The target is a DUF3144 domain-containing protein from Gammaproteobacteria.

Target sequence: MTDKPNRDEQILNMVDQFVAVANRLKDEGNHTDLVNTAFMLASAQYATFLAVGNTGYLKESGVRKVAKAYEQNLQLLQNLKKAQHNPEGKD

Starting minibinder sequence: PGPLARELSEAVASGDPEALREASASILYVFFLVEDDPESQELWRLWDAAFGGEYDRAAARVLLERLHELAVEHYIMDFDYSL

Structure prediction before any mutation:
Amino acid sequence: MTDKPNRDEQILNMVDQFVAVANRLKDEGNHTDLVNTAFMLASAQYATFLAVGNTGYLKESGVRKVAKAYEQNLQLLQNLKKAQHNPEGKD
Amino acid sequence: PGPLARELSEAVASGDPEALREASASILYVFFLVEDDPESQELWRLWDAAFGGEYDRAAARVLLERLHELAVEHYIMDFDYSL
Repeated sequence: MTDKPNRDEQILNMVDQFVAVANRLKDEGNHTDLVNTAFMLASAQYATFLAVGNTGYLKESGVRKVAKAYEQNLQLLQNLKKAQHNPEGKD
Repeated sequence: PGPLARELSEAVASGDPEALREASASILYVFFLVEDDPESQELWRLWDAAFGGEYDRAAARVLLERLHELAVEHYIMDFDYSL
């Protein structure tokens, strides 16, 4: 019945695949700051493409919404890491 | 037009509730996922009214009109939204 991964599992599997690509680029001799900059720009480029295709652009308010979504995801990751460090939730 | 706008226009043309549900949710997940953003909150409530139980065509029309307004305003994302 549930032999397909749920949405969160599918997302995390793809996150692992993206990080593996980043690690391979680093192992090929690229500095980590260059790899991370490219990673962030690729995400921005894909989001823009999804909205307006190859030739369009977002309005400033749209850029801010997408940036807030990244901030939210980054904060969720910090919360998960804090929970792993302090599983009793005292912090 | 981008692929998400194209997919939603196709879903509207077909009138298929599952295609509408999937295409509209895709836009919300990419562009309106910020939990403390009132517009994101509004769109997810409208989505839930249309698709959270049995399909509600009138609620779907309300969702699509509002989504179109906000998608154009922030993302220059235009699509056919007439059910």

All structures and outcomes here came from computational prediction, and none was measured in an assay.

The first mutant carried Asp37Asn, and here is what that did to the binder: it sharply lowered predicted affinity. In the starting design, which served as the template, loop residue Asp37 formed a salt bridge with the target's Lys65. With asparagine, the complex could no longer be modelled confidently. The two side chains are similar in size, so the missing negative charge was the likely cause.

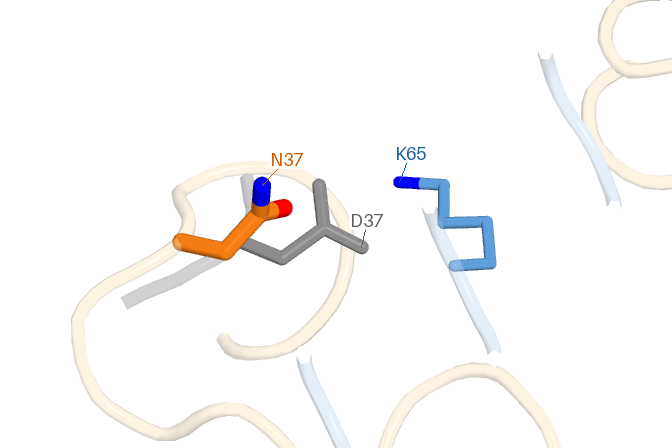
Asp37Asn beside target Lys65, with the old side chain in gray, the new one in orange and the target in blue. Here and below, any dashes link polar atoms that lie close in one sampled model; a bond that most other predictions lack is treated as absent in the text.

Leu4Gly, His74Asn and Ile76Phe together brought a steep decline from the template in predicted affinity. Leu4, in the binder's first helix, had rested on target Leu50. His74, in the fourth helix, had hydrogen-bonded to target Lys59, Ser61 and Gly62, and loop residue Ile76 had leaned on target Tyr57 and Lys59. No reliable binding pose emerged, and the blame could not be assigned to any one replacement.

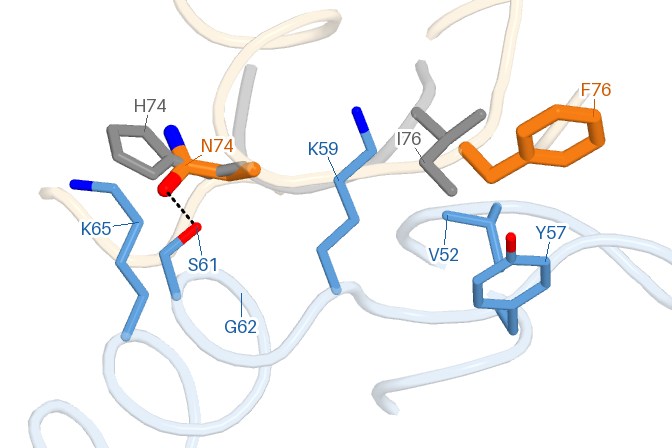
His74Asn and Ile76Phe near target Tyr57, Lys59, Ser61 and Gly62.

The outcome of Tyr75Phe was a predicted loss of binding. Like the tyrosine, this fourth-helix phenylalanine lay against target Leu58, Gly62 and Lys65, although binder Glu35 stopped packing on target Gln72. The hydroxyl thus seemed to matter, but the local contacts did not show why.

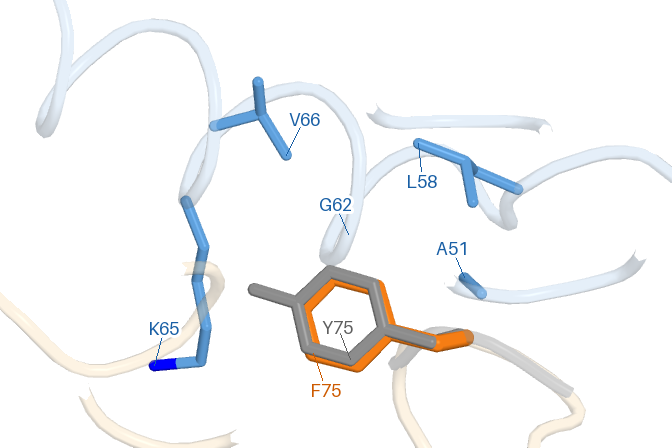
Tyr75Phe among target Leu58, Gly62 and Lys65.

Relative to the template, Phe32Ile, Glu35Gln and Glu39Asp greatly weakened the modelled association, leaving no trustworthy pose. In the binder's loop, Phe32 had packed against target Lys65 and Glu35 had engaged target Gln72, while Glu39 in the third helix had paired with Lys65. Aspartate keeps the charge of glutamate but has less reach, so even this conservative replacement may have contributed.

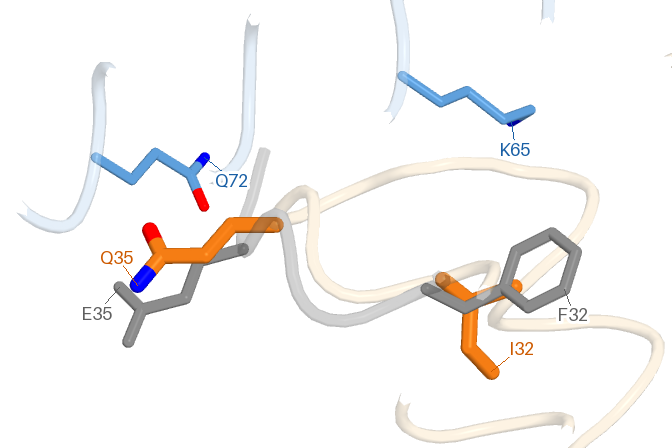
Glu35Gln and Phe32Ile with target Lys65 and Gln72.

Predicted binding after Leu4His, Glu35Gln and Tyr75Glu deteriorated severely, and the binder's placement became uncertain. Leu4 and Tyr75 had covered target Leu50 and Leu58, respectively, and polar substitutes are generally poor partners for such hydrocarbon surfaces. Glu35Gln also removed a charge near target Gln72, though its own effect was again not isolated.

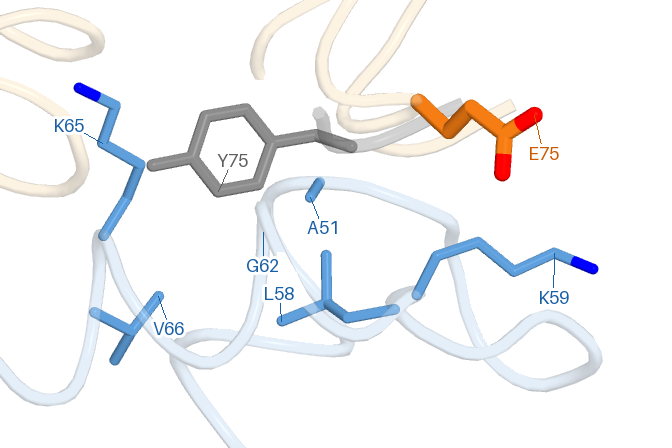
Tyr75Glu near target Leu58, Gly62 and Lys65.

The next mutant combined Tyr29Asn and Val34Leu, which raised predicted affinity. In the binder's second helix, Asn29 kept the contact that tyrosine had made with target Arg7. In the following loop, Val34 had touched target Lys68 and Ala69, and the longer leucine also reached Lys65 and Gln72. Broader packing along this target helix was a plausible explanation, although the two replacements were not tested separately. This mutant became the template.

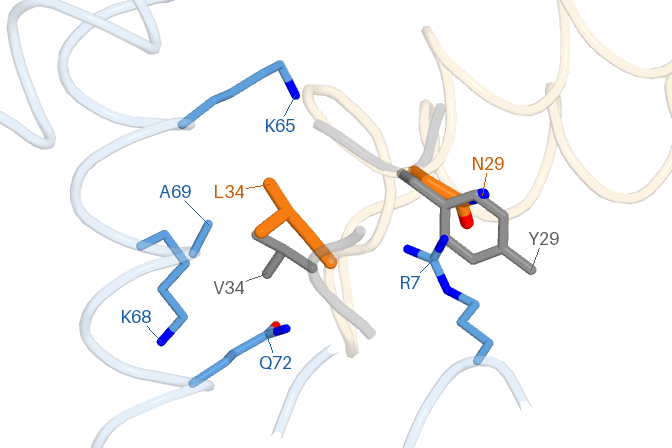
Val34Leu and Tyr29Asn with target Arg7, Lys65, Lys68, Ala69 and Gln72.

Glu73Gln with His74Pro produced a large decline in computed affinity, with no dependable pose. Binder Glu73 had only grazed target Lys59 and Ser61, whereas His74 had bonded to the target through its backbone. Proline lacks an amide hydrogen and tends to disrupt helices, which made it the likelier culprit.

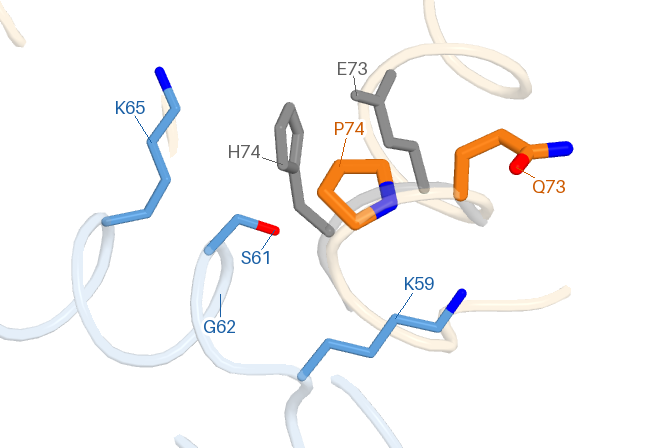
His74Pro and Glu73Gln near target Lys59, Ser61, Gly62 and Lys65.

The outcome of Ile76Gly was a gain in predicted binding. Isoleucine had packed against target Tyr57 and Lys59, but glycine merely brushed Val52 and Lys59, and binder Phe32 also lost its contact with target Lys65. The contacts therefore did not explain the gain. Glycine permits backbone angles that a branched residue disfavors, and it may have relieved strain in this loop. Gly76 was carried forward into the template.

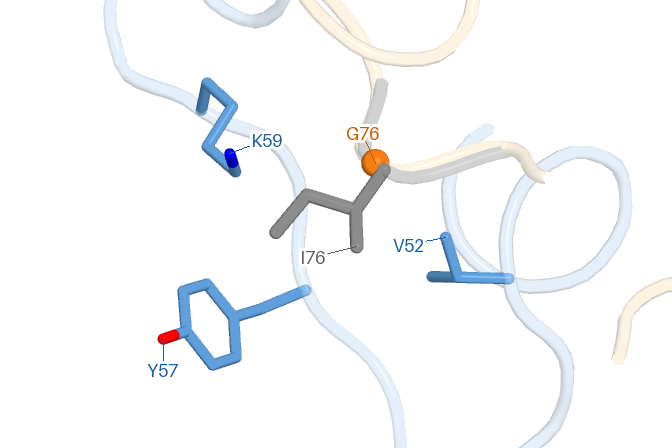
Ile76Gly beside target Val52, Tyr57 and Lys59.

Against this template, Pro3Tyr and Phe31Ala greatly weakened the predicted association, and no convincing complex was obtained. Binder Pro3 had sat on target Phe49 and Leu50, while Phe31, in the second helix, had covered target Leu50, Ala51 and Val66. Alanine would leave much of that hydrophobic patch unfilled, a possible cause that this mutant alone could not establish.

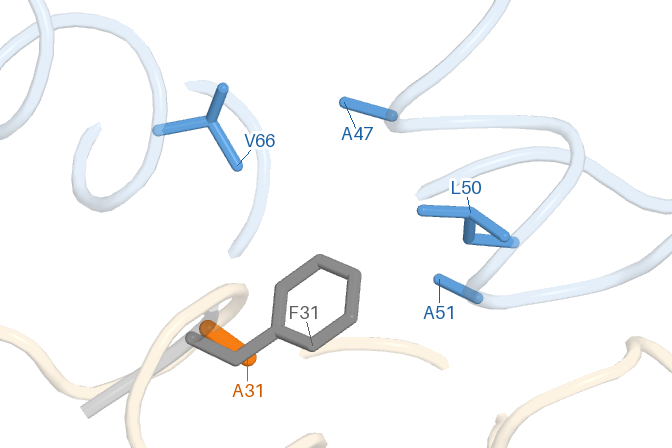
Phe31Ala near target Ala47, Leu50, Ala51 and Val66.

Modelled binding after Glu39Leu deteriorated markedly. The salt bridge to target Lys65 gave way to a glancing contact. Binder Leu34 also let go of target Gln72, and His74 lost its backbone bond to Lys59 and its packing on Ser61. As with Asp37Asn, removing an acid beside Lys65 was costly, suggesting that charge pairing there helped to seat the whole binder.

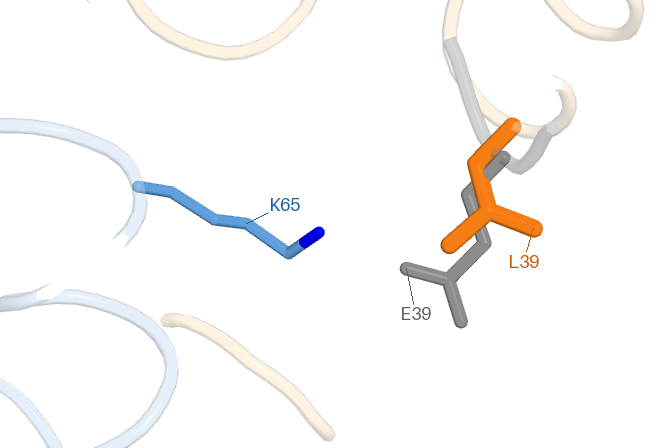
Glu39Leu beside target Lys65.

Phe31Tyr, His74Asn and Tyr75Phe together lowered predicted affinity. Tyr31 hydrogen-bonded to the backbone of target Ala47 and Ala51 but no longer packed on Leu50. Asn74 kept the bonds to target Ser61 and Gly62 while losing the one to Lys59, and Phe75 kept the tyrosine's partners. Elsewhere, binder Leu4 gained a backbone bond to Leu50 and Phe32 returned to Lys65. These additions did not rescue the mutant, which included a replacement, Tyr75Phe, that had already been unfavorable alone.

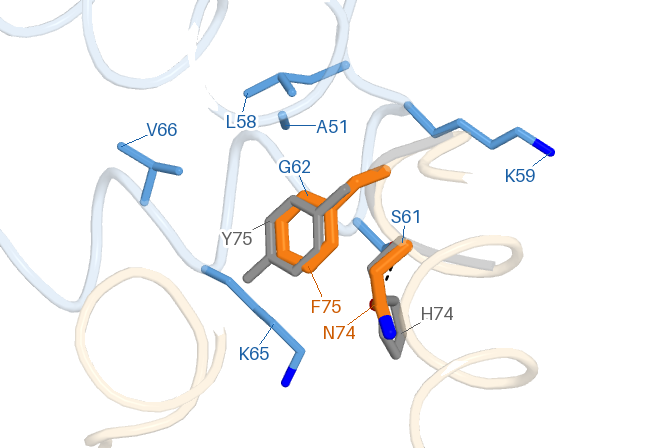
Tyr75Phe and His74Asn with target Leu58, Lys59, Ser61, Gly62 and Lys65.

For Asp37Tyr, predicted affinity fell far below that of the template. The salt bridge disappeared, and the ring only skimmed target Lys65 and Lys68. Backbone hydrogen bonds from binder Leu33 and Glu35 to target Gln72 were lost, as was that between His74 and Lys59. Neither a small amide nor a large aromatic had substituted for Asp37, which pointed again to its charge.

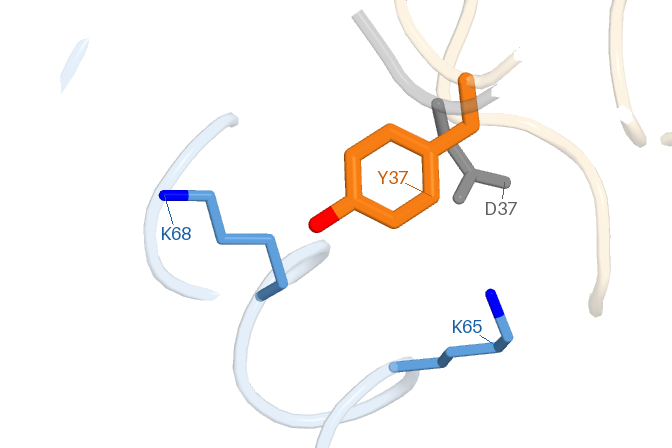
Asp37Tyr near target Lys65 and Lys68.

The outcome of Leu4Met, Glu39Lys and Gly76Arg was a loss of computed binding. Met4 still rested on target Leu50, and Arg76 hydrogen-bonded to the backbone of target Tyr57 while packing along Tyr57, Leu58 and Lys59. Lys39, however, made no lasting contact, and binder His74 loosened its hold on Lys59 and Ser61. Placing a positive charge where an acid had paired with Lys65 may have outweighed anything the arginine offered.

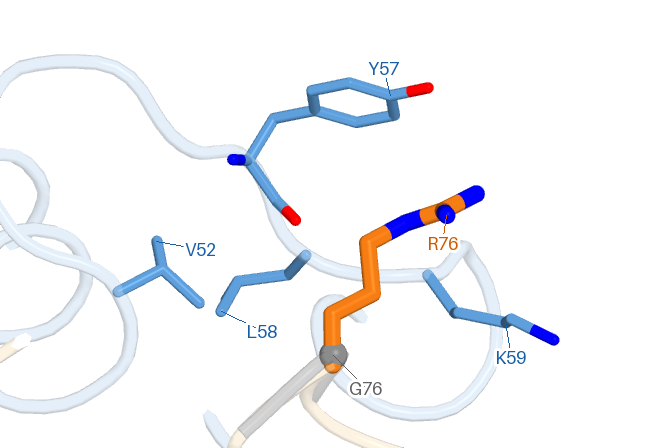
Gly76Arg with target Tyr57, Leu58 and Lys59.

Relative to the template, Phe31Tyr, Leu34Phe and Glu73Lys substantially weakened the modelled association. Tyr31 again traded packing on target Leu50 for hydrogen bonds to the Ala47 and Ala51 backbone. Phe34 touched target Lys65 and Ala69 but missed Lys68 and Gln72, so the rigid ring apparently fitted less well than leucine. Lys73 stayed peripheral, as glutamate had been. Binder Leu4 gained a backbone bond to Leu50, while His74 again lost contacts with Lys59 and Ser61.

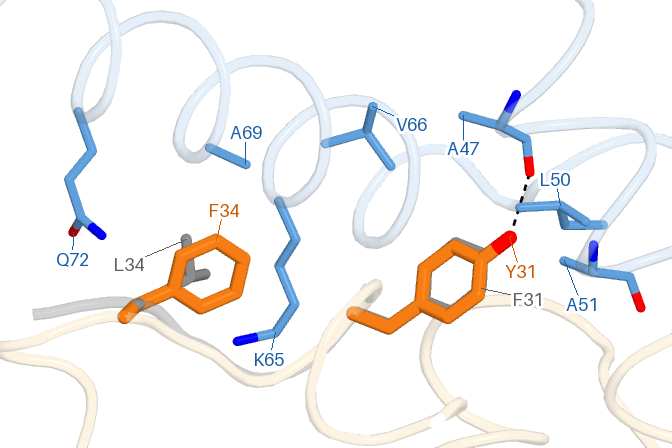
Phe31Tyr and Leu34Phe with target Ala47, Leu50, Ala51, Lys65, Val66, Ala69 and Gln72.

Predicted binding after Asn29Gln, Leu34Gln and His74Ser deteriorated greatly. Gln29 scarcely reached target Arg7. Gln34 bonded to the backbone of target Lys65 but gave up Lys68 and Ala69, and Ser74 kept bonds to target Ser61 and Gly62 but not Lys59. Binder Asp36 and Glu73 gained hydrogen bonds to Gln72 and Ser61, respectively, while Val30 left Leu50 and Leu33 lost its bond to Gln72. The new polar contacts seemed a poor exchange for the lost packing.

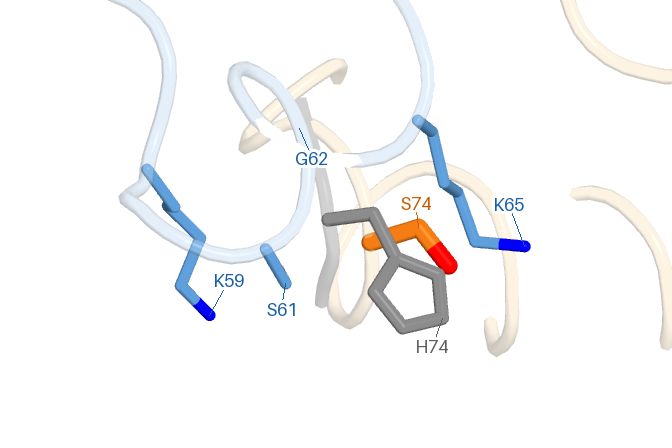
His74Ser near target Lys59, Ser61, Gly62 and Lys65.

Leu34Asp with Gly52Glu sharply lowered expected affinity. Binder loop position 52 had no stable target contact before or after. Asp34 hydrogen-bonded to target Gln72 but abandoned Lys65, Lys68 and Ala69. Binder Leu33 picked up Ala69, yet both it and Glu35 lost their backbone bonds to Gln72. Despite the nearby lysines, position 34 appeared to need hydrocarbon more than charge, although an effect of Gly52Glu on the fold could not be excluded.

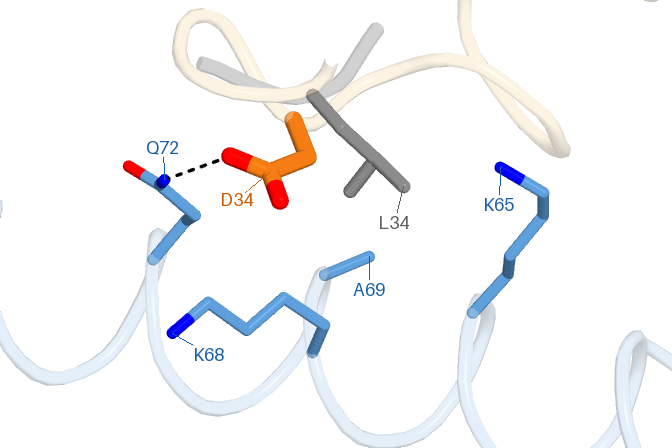
Leu34Asp among target Lys65, Lys68, Ala69 and Gln72.

Pro3Tyr, Leu33Ala and Ser40Asp yielded an improvement over the template in predicted affinity. Tyr3 kept proline's packing on target Phe49 and Leu50 and added backbone hydrogen bonds to both, possibly helped by the amide hydrogen that proline lacks. Ala33 preserved the bond to target Gln72, which required only backbone. In the third helix, Ser40 had made no steady contact, but Asp40 formed a salt bridge with target Lys65 while Glu39 lost its own. Binder Leu4 gained a backbone bond to Leu50 and Phe32 regained Lys65, whereas Leu34 lost Gln72 and His74 lost its bond to Lys59.

No single replacement could be credited, and all three entered the template. The presence of Tyr3 here did strengthen the suspicion that Phe31Ala had caused the earlier setback.

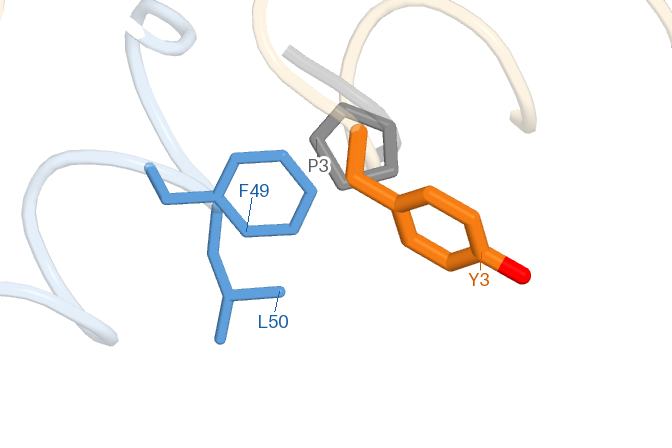
Pro3Tyr against target Phe49 and Leu50.

The outcome of Gly2Phe, Glu35Asp and Gly76Ala was a predicted loss of binding. Binder Gly2 had lain lightly along target Phe49 to Gly53, but Phe2 grazed only Phe49, and neighboring Tyr3 lost its backbone bonds. Bulk at position 2 may have displaced this end of the chain. Asp35 kept the backbone bond to target Gln72 without glutamate's packing. Ala76 packed on target Lys59 and Leu34 regained Gln72, but these contacts did not make up the difference.

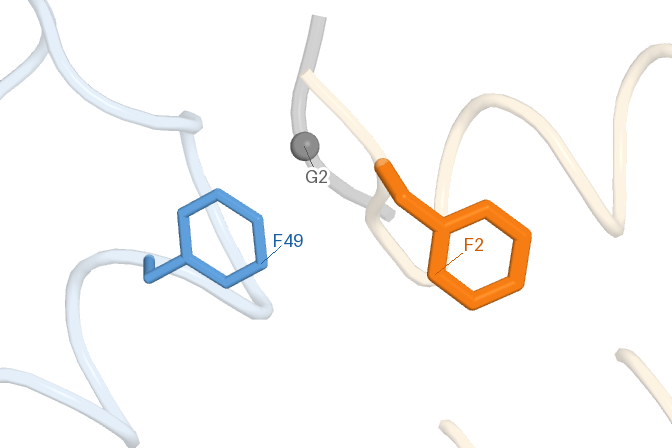
Gly2Phe beside target Phe49, with the old binder laid onto the new pose.

Relative to the template, Asn29Leu, Phe31Trp and Asp40Leu severely weakened the predicted association, and no credible pose remained. The mutant altered the contact with target Arg7, enlarged the ring on target Leu50, Ala51 and Val66, and removed an acid paired with Lys65. Crowding and lost charge were both plausible causes.

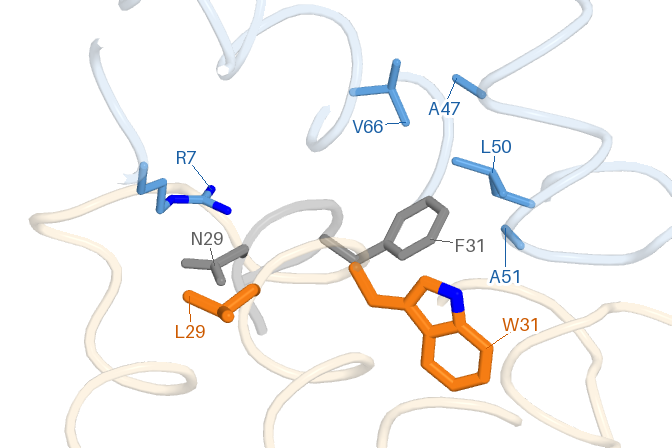
Phe31Trp and Asn29Leu with target Arg7, Ala47, Leu50, Ala51 and Val66.

The best design overall carried Pro3Tyr, Tyr29Asn, Leu33Ala, Val34Leu, Ser40Asp and Ile76Gly. It was predicted to bind far better than the starting design, with a confidently modelled interface.

Final sequence: PGYLARELSEAVASGDPEALREASASILNVFFALEDDPEDQELWRLWDAAFGGEYDRAAARVLLERLHELAVEHYGMDFDYSL

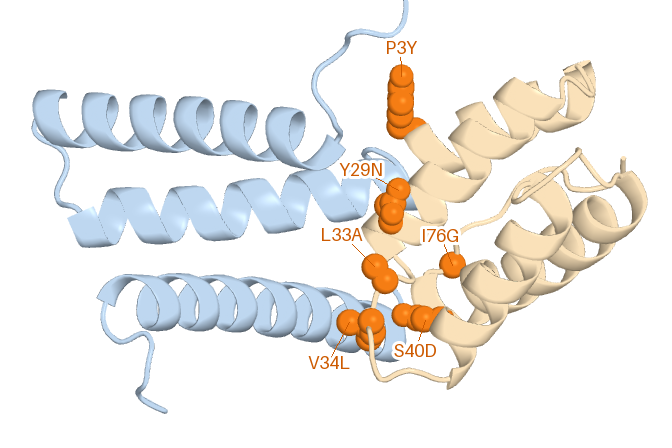
The final complex, with the target in pale blue, the binder in pale orange and side chains that differ from the start as orange spheres.

Taken together, the predictions favored acidic side chains around target Lys65, supplied in the best design by binder Asp37 and Asp40. They also favored hydrophobic cover for target Phe49, Leu50, Ala51 and Val66, provided by binder Tyr3, Leu4, Val30, Phe31 and Met77, with backbone hydrogen bonds from positions 3 and 4. Along the target helix bearing Lys68, Ala69 and Gln72, the preferred arrangement was a medium aliphatic residue at binder position 34, flanked by backbone bonds from positions 33 and 35. Near target Leu58 to Gly62, it was His74 for hydrogen bonding and Tyr75 for packing, followed by glycine at 76.

The predictions argued most directly against neutralizing Asp37, removing the hydroxyl of Tyr75, or stripping the acid from position 39 while it paired with Lys65. With less certainty, because the replacements came in groups, they disfavored changing Phe31, placing polar or aromatic residues at 34, putting proline at 74 and adding bulk at 2. Extra hydrogen bonds did not reliably improve predicted binding when packing or charge pairing was lost along the way.